# Nanobody design against a Bombilactobacillus DUF2969 family protein

The nanobody covers two adjoining features of its target, a DUF2969 family protein from Bombilactobacillus: an N-terminal strand and a helix that runs from an acidic patch into a largely hydrophobic face. CDR3 pairs with the strand and reaches onto the helix, which CDR1, CDR2 and the framework also contact.

Target sequence: MKTKERKFNIDLLEKDSNSWQLVVNLKYQEQVIANIKQLDTKHFEVVLVDDVNATKNTVSSLEEAVNSALMTFNLHLH

Starting nanobody: QVQLVETGGGLVQAGGSLRLSCAASGNISSLNYMGWYRQAPGKQRELVAAIQSSGSLNYADSVQGRFTISRDNAKNAVYLQMNSLTPEDTAVYFCNALKYKLGRRIDLDIYWGQGTQVTVSS

Predicted structure:
């Protein structure tokens, strides 16, 4: 029995000094999976695109924001 | 590059406990996330519990207070302690790991174990 592996290329695009967009580069298209906005030093708002409810989460760092978005992307891939 | 080895599934009576283990081996640098997902027959796969390299924890609402995820960094393993089990916890439990480095361009590798059956009888 073997571990399954999938690989993706992702861009973390800085839109301005306090906001980013996470984009998955797929074979035939680019897919935006999250928008991230820094509200202050310790609060980052993550809006997950392509979620039925457009879920918003607030986390304490850019790394945690990216992790949250990638966890959700991972869930929807199975 | 990365192998995930799952152990600890099985059959248990309601109210009982099980401990799942998942060990990662191979080229394990930059493993940012390890966690457990589950899928019951006829349902979609759902997050159960996850731990990030930062130490941040996530739990599904349905398991909060009953399940505990922990990590042994020396062994690159995560454990899921499952207490107060009910038949609704019956599912295949999958170990999952995400490997990447934060940057403008992220090469994401996603790894899934083969799953281990947990069956909770009433």
């Amino acid at each position: 029995m073997k571990t399954k592996e999938r690989k993706f290329n992702i861009d973390l695009l800085e839109k301005d000094s306090n906001s980013w967009q996470l984009v998955v580069n797929l074979k035939y298209q680019e897919q935006v999976i999250a928008n991230i906005k820094q509200l202050d030093t310790k609060h980052f708002e993550v809006v997950l695109v392509d979620d039925v409810n457009a879920t918003k989460n607030t986390v304490s760092s850019l790394e945690e924001a990216v992790n949250s978005a990638l966890m959700t992307f991972n869930l929807h891939l199975h | 590059q990365v192998q995930l080895v799952e152990t600890g599934g099985g059959l248990v009576q309601a109210g009982g406990s099980l401990r799942l283990s998942c060990a990662a081996s191979g080229n394990i640098s930059s493993l940012n996330y390890m966690g457990w997902y589950r899928q019951a027959p006829g349902k979609q796969r759902e997050l159960v519990a996850a731990i990030q390299s930062s130490g941040s924890l996530n739990y599904a609402d349905s398991v909060q207070g009953r399940f505990t995820i922990s990590r042994d960094n020396a062994k690159n393993a995560v454990y899921l302690q499952m207490n107060s089990l009910t038949p609704e916890d019956t599912a295949v439990y999958f170990c999952n790991a995400l490997k990447y480095k934060l940057g403008r361009r992220i090469d994401l590798d996603i790894y899934w174990g083969q799953g281990t059956q947990v069956t909770v009888s009433s």

Numbering is sequential along each chain and follows no antibody scheme. All structures and outcomes here are computed predictions, and none has been confirmed by experiment.

1. The first nanobody mutation, Arg105His, replaces a CDR3 arginine that grazes target Ile10 and Asp11. Predicted binding is about the same, so the starting design stays. The histidine hydrogen-bonds to target Asp11, apparently with little net benefit.

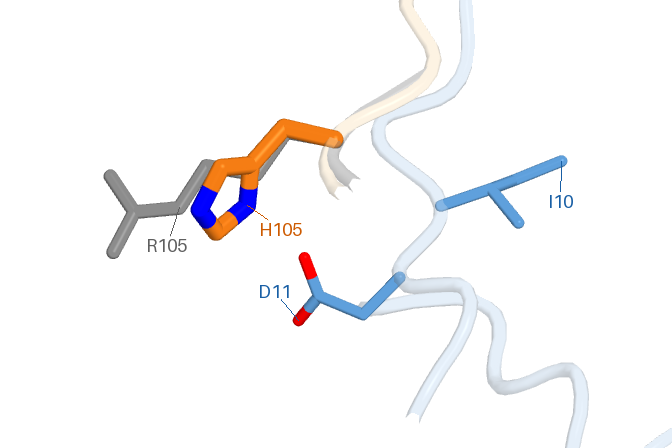
Arg105His beside target Ile10 and Asp11, with the old side chain gray, the new one orange and target residues blue. The close-ups each come from a single predicted structure, whose polar contacts are dashed; the discussion ignores those that don't recur across predictions.

2. Leu108Asp changes a CDR3 leucine that pairs with the backbone of target Phe8 and lies against Phe8, Ile10, Leu70 and Phe73. Predicted binding is far weaker, and leucine stays. Aspartate keeps that pairing but loses the helix contacts, while binder Arg104 and Ile106 lose their backbone bonds to the strand. A charge in this hydrophobic patch probably unsettles the loop.

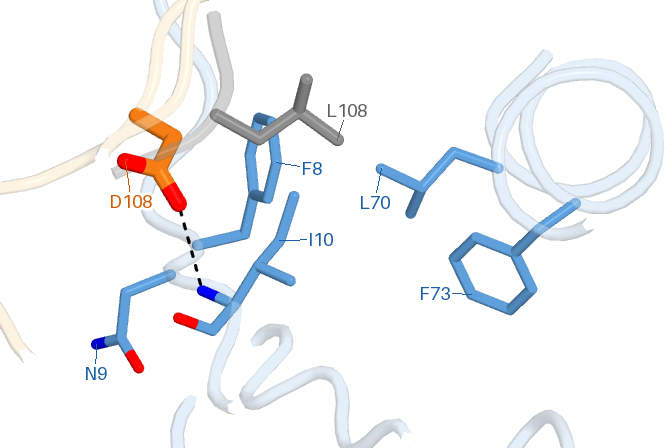
Leu108Asp among target Phe8, Ile10, Leu70 and Phe73.

3. Ser56Arg and Asn58Thr in CDR2 accompany Asp109Tyr in CDR3. The serine hydrogen-bonds to target Glu64, the asparagine touches Met71, and the aspartate forms a salt bridge with Lys7 close to Glu5. Predicted binding is stronger, and all three carry forward. Tyr109 rests against target Glu5 and Lys7, while the new CDR2 residues make only glancing contact. Relief of charge repulsion at Glu5 is plausible, though no mutation is isolated.

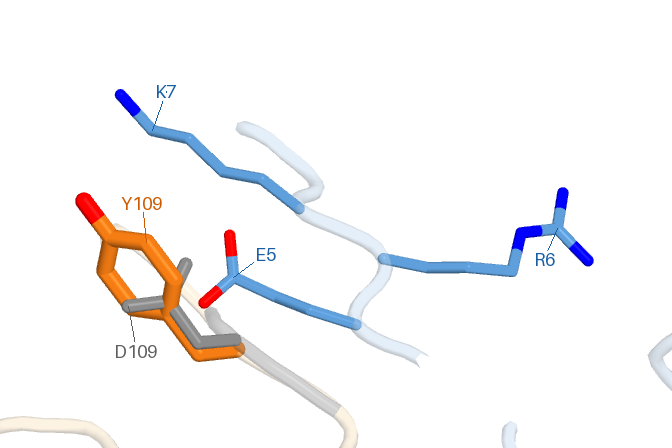
Asp109Tyr beside target Glu5, Arg6 and Lys7.

4. Leu108Phe, Tyr109Gly and Tyr111Met alter the leucine in the hydrophobic patch and two CDR3 tyrosines, which cover target Glu5 and Lys7, and Thr3 and Glu5, respectively. The mutant is dropped, with much weaker predicted binding. Phenylalanine keeps the leucine's partners, but glycine gives up most packing and methionine loses a hydrogen bond to target Glu5. Framework bonds to target Thr3 also disappear, suggesting a looser hold on the strand.

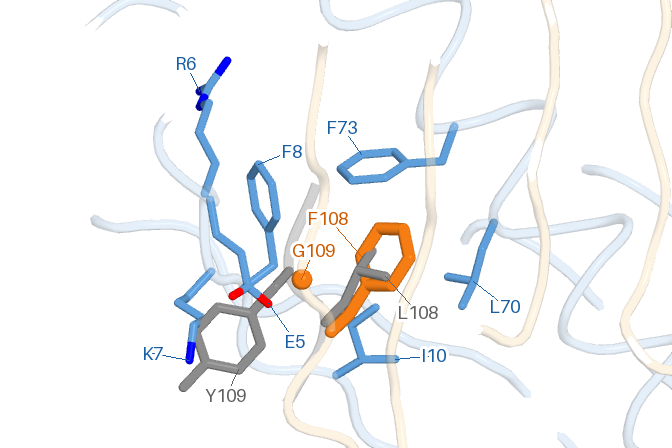
Leu108Phe and Tyr109Gly with target Glu5, Lys7, Phe8 and Leu70.

5. Arg56Phe, Tyr109Ser and Tyr111Asp replace an arginine brushing target Val59 and Glu64 and the same two tyrosines on the strand. Predicted binding is far weaker, and none is kept. Phe56 gains packing and Ser109 hydrogen-bonds to target Glu5, but Asp111 puts a negative charge beside that glutamate, which may outweigh both gains.

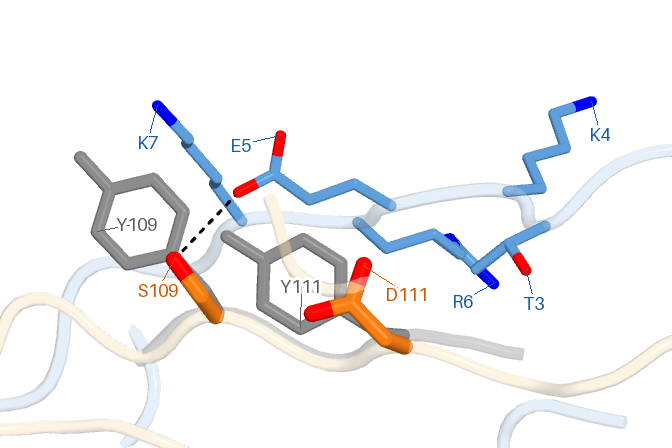
Tyr111Asp and Tyr109Ser along target Thr3 to Lys7.

6. Asn32His exchanges a CDR1 asparagine that hydrogen-bonds to target Glu63. Predicted binding hardly moves, and asparagine stays. Histidine only skims target Glu63 and Asn67, and binder Gln52 loses its bond to Asn67, so these polar contacts seem to add little.

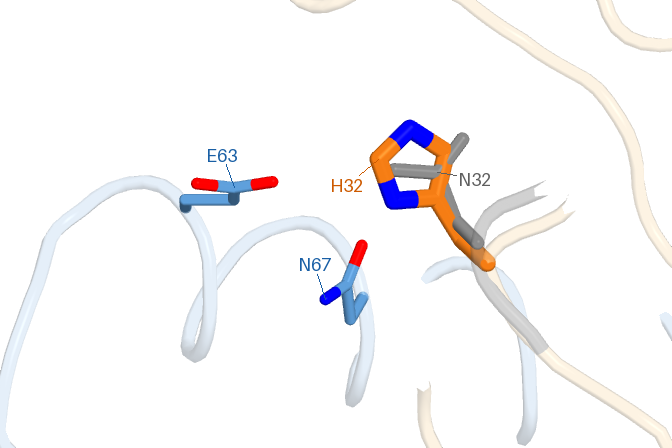
Asn32His near target Glu63 and Asn67.

7. Ser53Arg lengthens a CDR2 residue that scarcely reaches target Glu63. With stronger predicted binding, this becomes the best design so far. The arginine forms a salt bridge with Glu63, and binder Gln52 and Ser54 gain contacts with target Glu64. This single mutation probably works by complementing the helix's acidic patch.

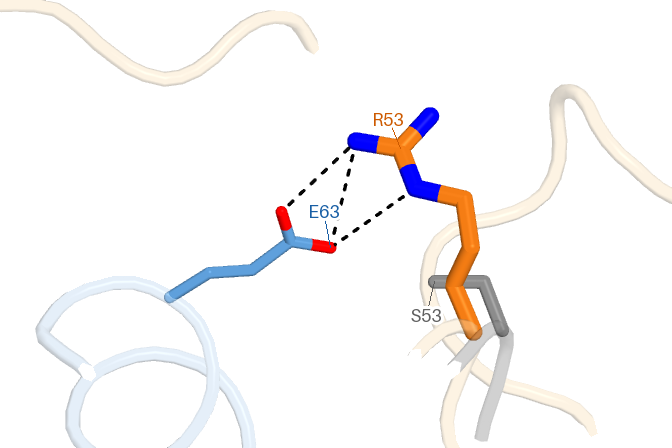
Ser53Arg beside target Glu63.

8. Arg53Asn, Arg56His and Asp107Gly replace two arginines, now salt-bridged to target Glu63 and Glu64 respectively, and a CDR3 aspartate lying against target Lys7. Predicted binding weakens, and the mutant is set aside. Neither new CDR2 residue holds a steady contact, and glycine merely grazes target Phe8. Lost charge pairing is a likely contributor.

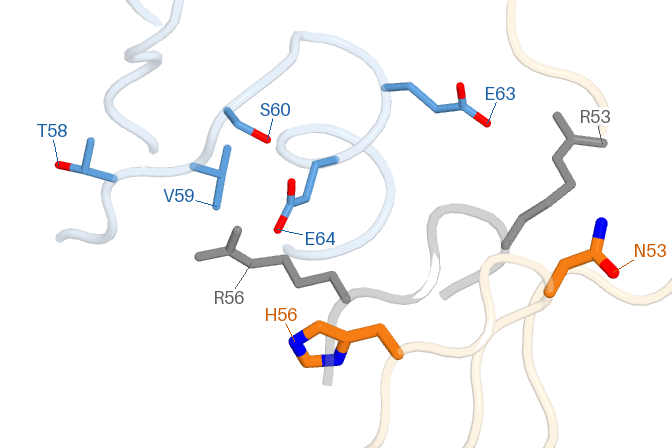
Arg56His and Arg53Asn near target Val59, Glu63 and Glu64.

9. Tyr100Gly, Leu102Val and Tyr111His all fall in CDR3. Tyr100 covers target Val66 and Leu70 and hydrogen-bonds to Asn67, Leu102 touches target Leu62, Glu63 and Val66, and Tyr111 bonds to target Glu5. Predicted binding is much weaker, so all three are discarded. Glycine has no steady contact, valine no longer reaches Leu62, and histidine loses the Glu5 bond. Reduced packing on the helix probably explains part of the drop.

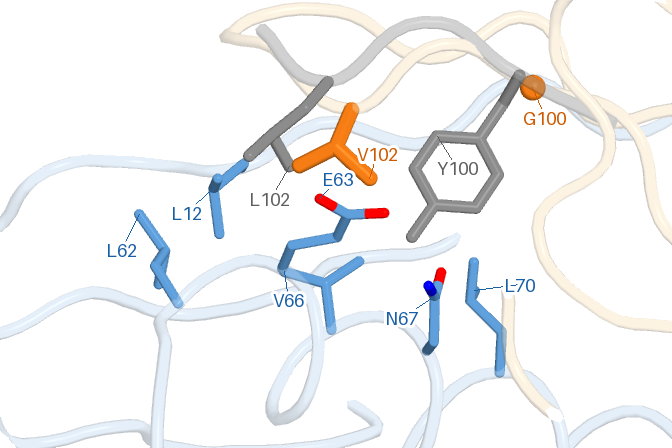
Leu102Val and Tyr100Gly with target Leu62, Val66, Asn67 and Leu70.

10. Tyr33Ala in CDR1 joins Arg105His and Ile110Val in CDR3. The tyrosine touches target Met71, the arginine grazes Ile10 and Asp11, and the isoleucine pairs with the Arg6 backbone while contacting Phe8 and Asn74. Predicted binding strengthens, and all three are kept. Binder Ala50 takes up contact with target Met71, His105 bonds to target Asp11, and Val110 trades target Asn74 for Leu77. Arg105His alone was neutral earlier, which points to the smaller side chains or to the combination.

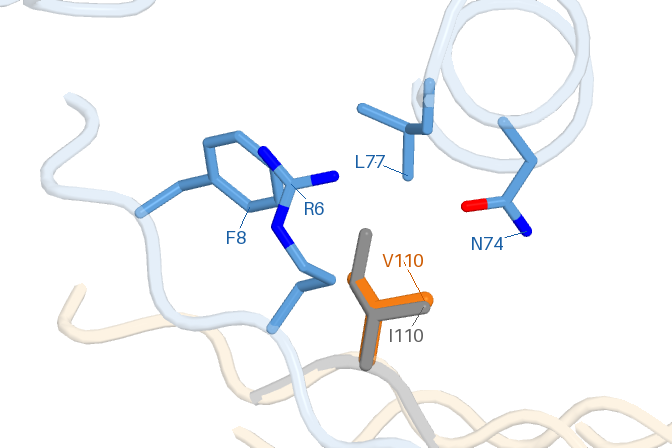
Ile110Val among target Arg6, Phe8, Asn74 and Leu77.

11. Arg53Tyr, Leu108Val and Tyr111His change the residues that pair with target Glu63, fill the hydrophobic patch and contact target Thr3 and Glu5. The result is weaker predicted binding, and none carries forward. Tyr53 finds no steady partner, Val108 stops packing against target Phe8, and His111 keeps only packing with target Glu5. Any of these losses could contribute.

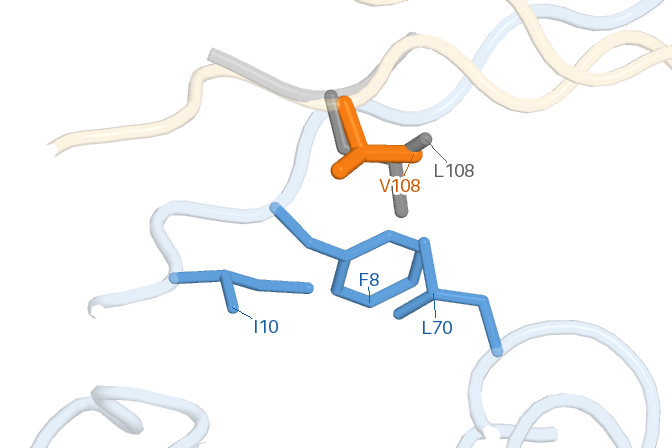
Leu108Val with target Phe8, Ile10 and Leu70.

12. Ala33Val enlarges a CDR1 residue that just brushes target Asn67. Predicted binding is essentially unchanged, so alanine stays. Valine settles against target Asn67 and Met71, but binder Asn32 loses its backbone bond to Asn67, perhaps cancelling the gain.

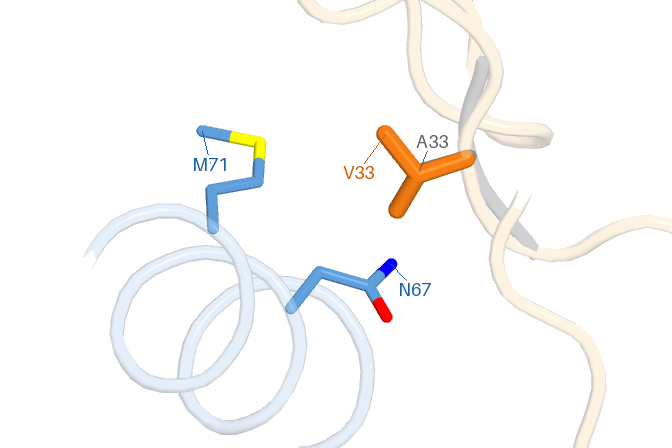
Ala33Val beside target Asn67 and Met71.

13. Arg56Ser, Tyr109Thr and Val110Ile come together. The arginine contacts target Thr58, Val59 and Glu64, the tyrosine Glu5 and Lys7, and the valine side chain Phe8 and Leu77. Predicted binding holds level, and the best design so far stands. Serine gives up the Glu64 salt bridge, threonine keeps both partners, and isoleucine meets target Phe8, Phe73 and Asn74. These positions appear tolerant, although opposing effects could be hidden.

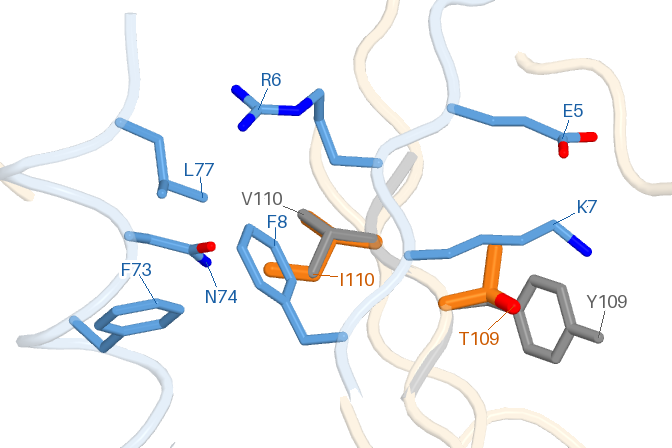
Val110Ile and Tyr109Thr with target Glu5, Lys7, Phe8 and Asn74.

14. Tyr100Leu, Arg104Gln and Tyr111Asp alter the tyrosine on target Val66, Asn67 and Leu70, a CDR3 arginine paired with the target's Leu12 backbone, and the tyrosine on target Thr3 and Glu5. Far weaker predicted binding rules the mutant out. Glutamine preserves the pairing, but leucine scarcely meets the helix and aspartate again sits near Glu5. Lost packing and repulsion may both count.

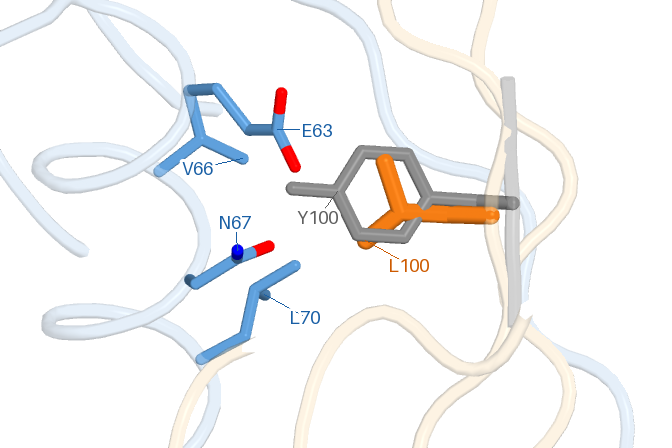
Tyr100Leu against target Val66, Asn67 and Leu70.

15. Asn32Tyr, Arg56Lys and Val110Phe replace an asparagine bonded to target Glu63 and Asn67, the arginine paired with target Glu64, and the valine against target Phe8 and Leu77. Predicted binding is weaker, and none is retained. Tyr32 and Lys56 make packing contacts but lose the polar bonds. Phe110 touches more of the target, including Leu70 and Phe73, so crowding there or the missing bonds may be responsible.

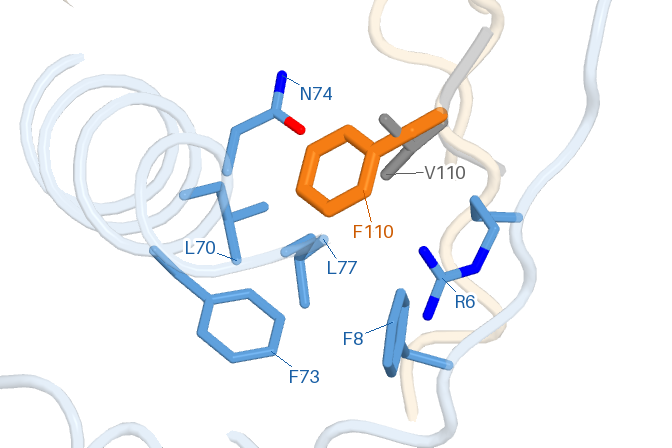
Val110Phe among target Phe8, Leu70, Phe73 and Leu77.

16. Tyr109Gln removes the ring lying across target Glu5 and Lys7. There is no appreciable change in predicted binding, and tyrosine stays. Glutamine gains a hydrogen bond to Glu5 as binder Tyr111 loses its own, and an aromatic ring seems unnecessary at 109.

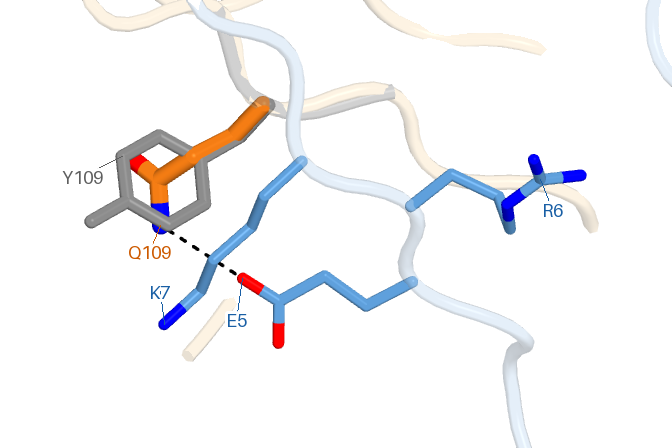
Tyr109Gln beside target Glu5, Arg6 and Lys7.

17. Arg56Ser alone replaces the arginine that bonds to the target's Thr58 backbone, touches Val59 and forms a salt bridge with Glu64. Predicted binding remains about the same, and arginine stays. Serine only grazes Glu64, suggesting that the arginine's contacts bring little net benefit.

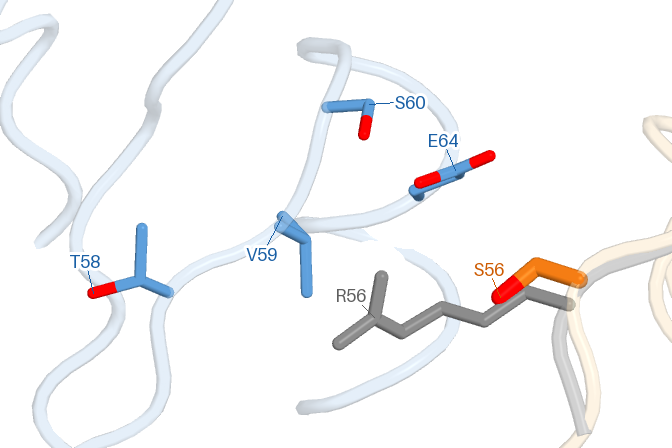
Arg56Ser near target Thr58, Val59 and Glu64.

The best design overall is mutant 10, whose interface is confidently modelled and whose predicted binding is far stronger than the starting nanobody's. It carries Tyr33Ala, Ser53Arg, Ser56Arg, Asn58Thr, Arg105His, Asp109Tyr and Ile110Val.

Final nanobody: QVQLVETGGGLVQAGGSLRLSCAASGNISSLNAMGWYRQAPGKQRELVAAIQRSGRLTYADSVQGRFTISRDNAKNAVYLQMNSLTPEDTAVYFCNALKYKLGRHIDLYVYWGQGTQVTVSS

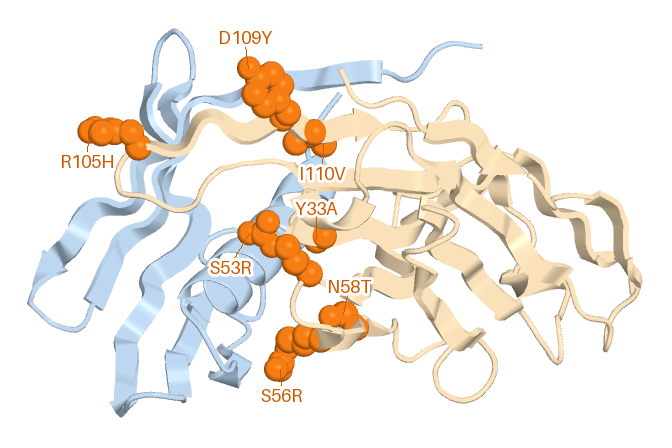
The final complex, with the target pale blue, the binder pale orange and side chains that differ from the start as orange spheres.

The predictions favor a binder that pairs with the target strand through the backbones of residues 104, 106, 108, 110 and 112 while packing against the helix. The clearest side-chain preferences are leucine at 108, against target Phe8, Ile10 and Leu70, and arginine at 53, opposite target Glu63. Tyrosines also appear favored at 100, on the helix, and 111, by target Thr3 and Glu5. Every mutant replacing either has weaker predicted binding, though neither is changed alone.

Other binder positions allow more choice: alanine or valine at 33, arginine or serine at 56, arginine or histidine at 105, uncharged tyrosine, glutamine or threonine at 109, and valine or isoleucine at 110. The predictions argue most directly against aspartate at 108. Combined mutants also caution against an acidic residue beside target Glu5, glycine at binder 100 or 109, and a bulky ring at 110.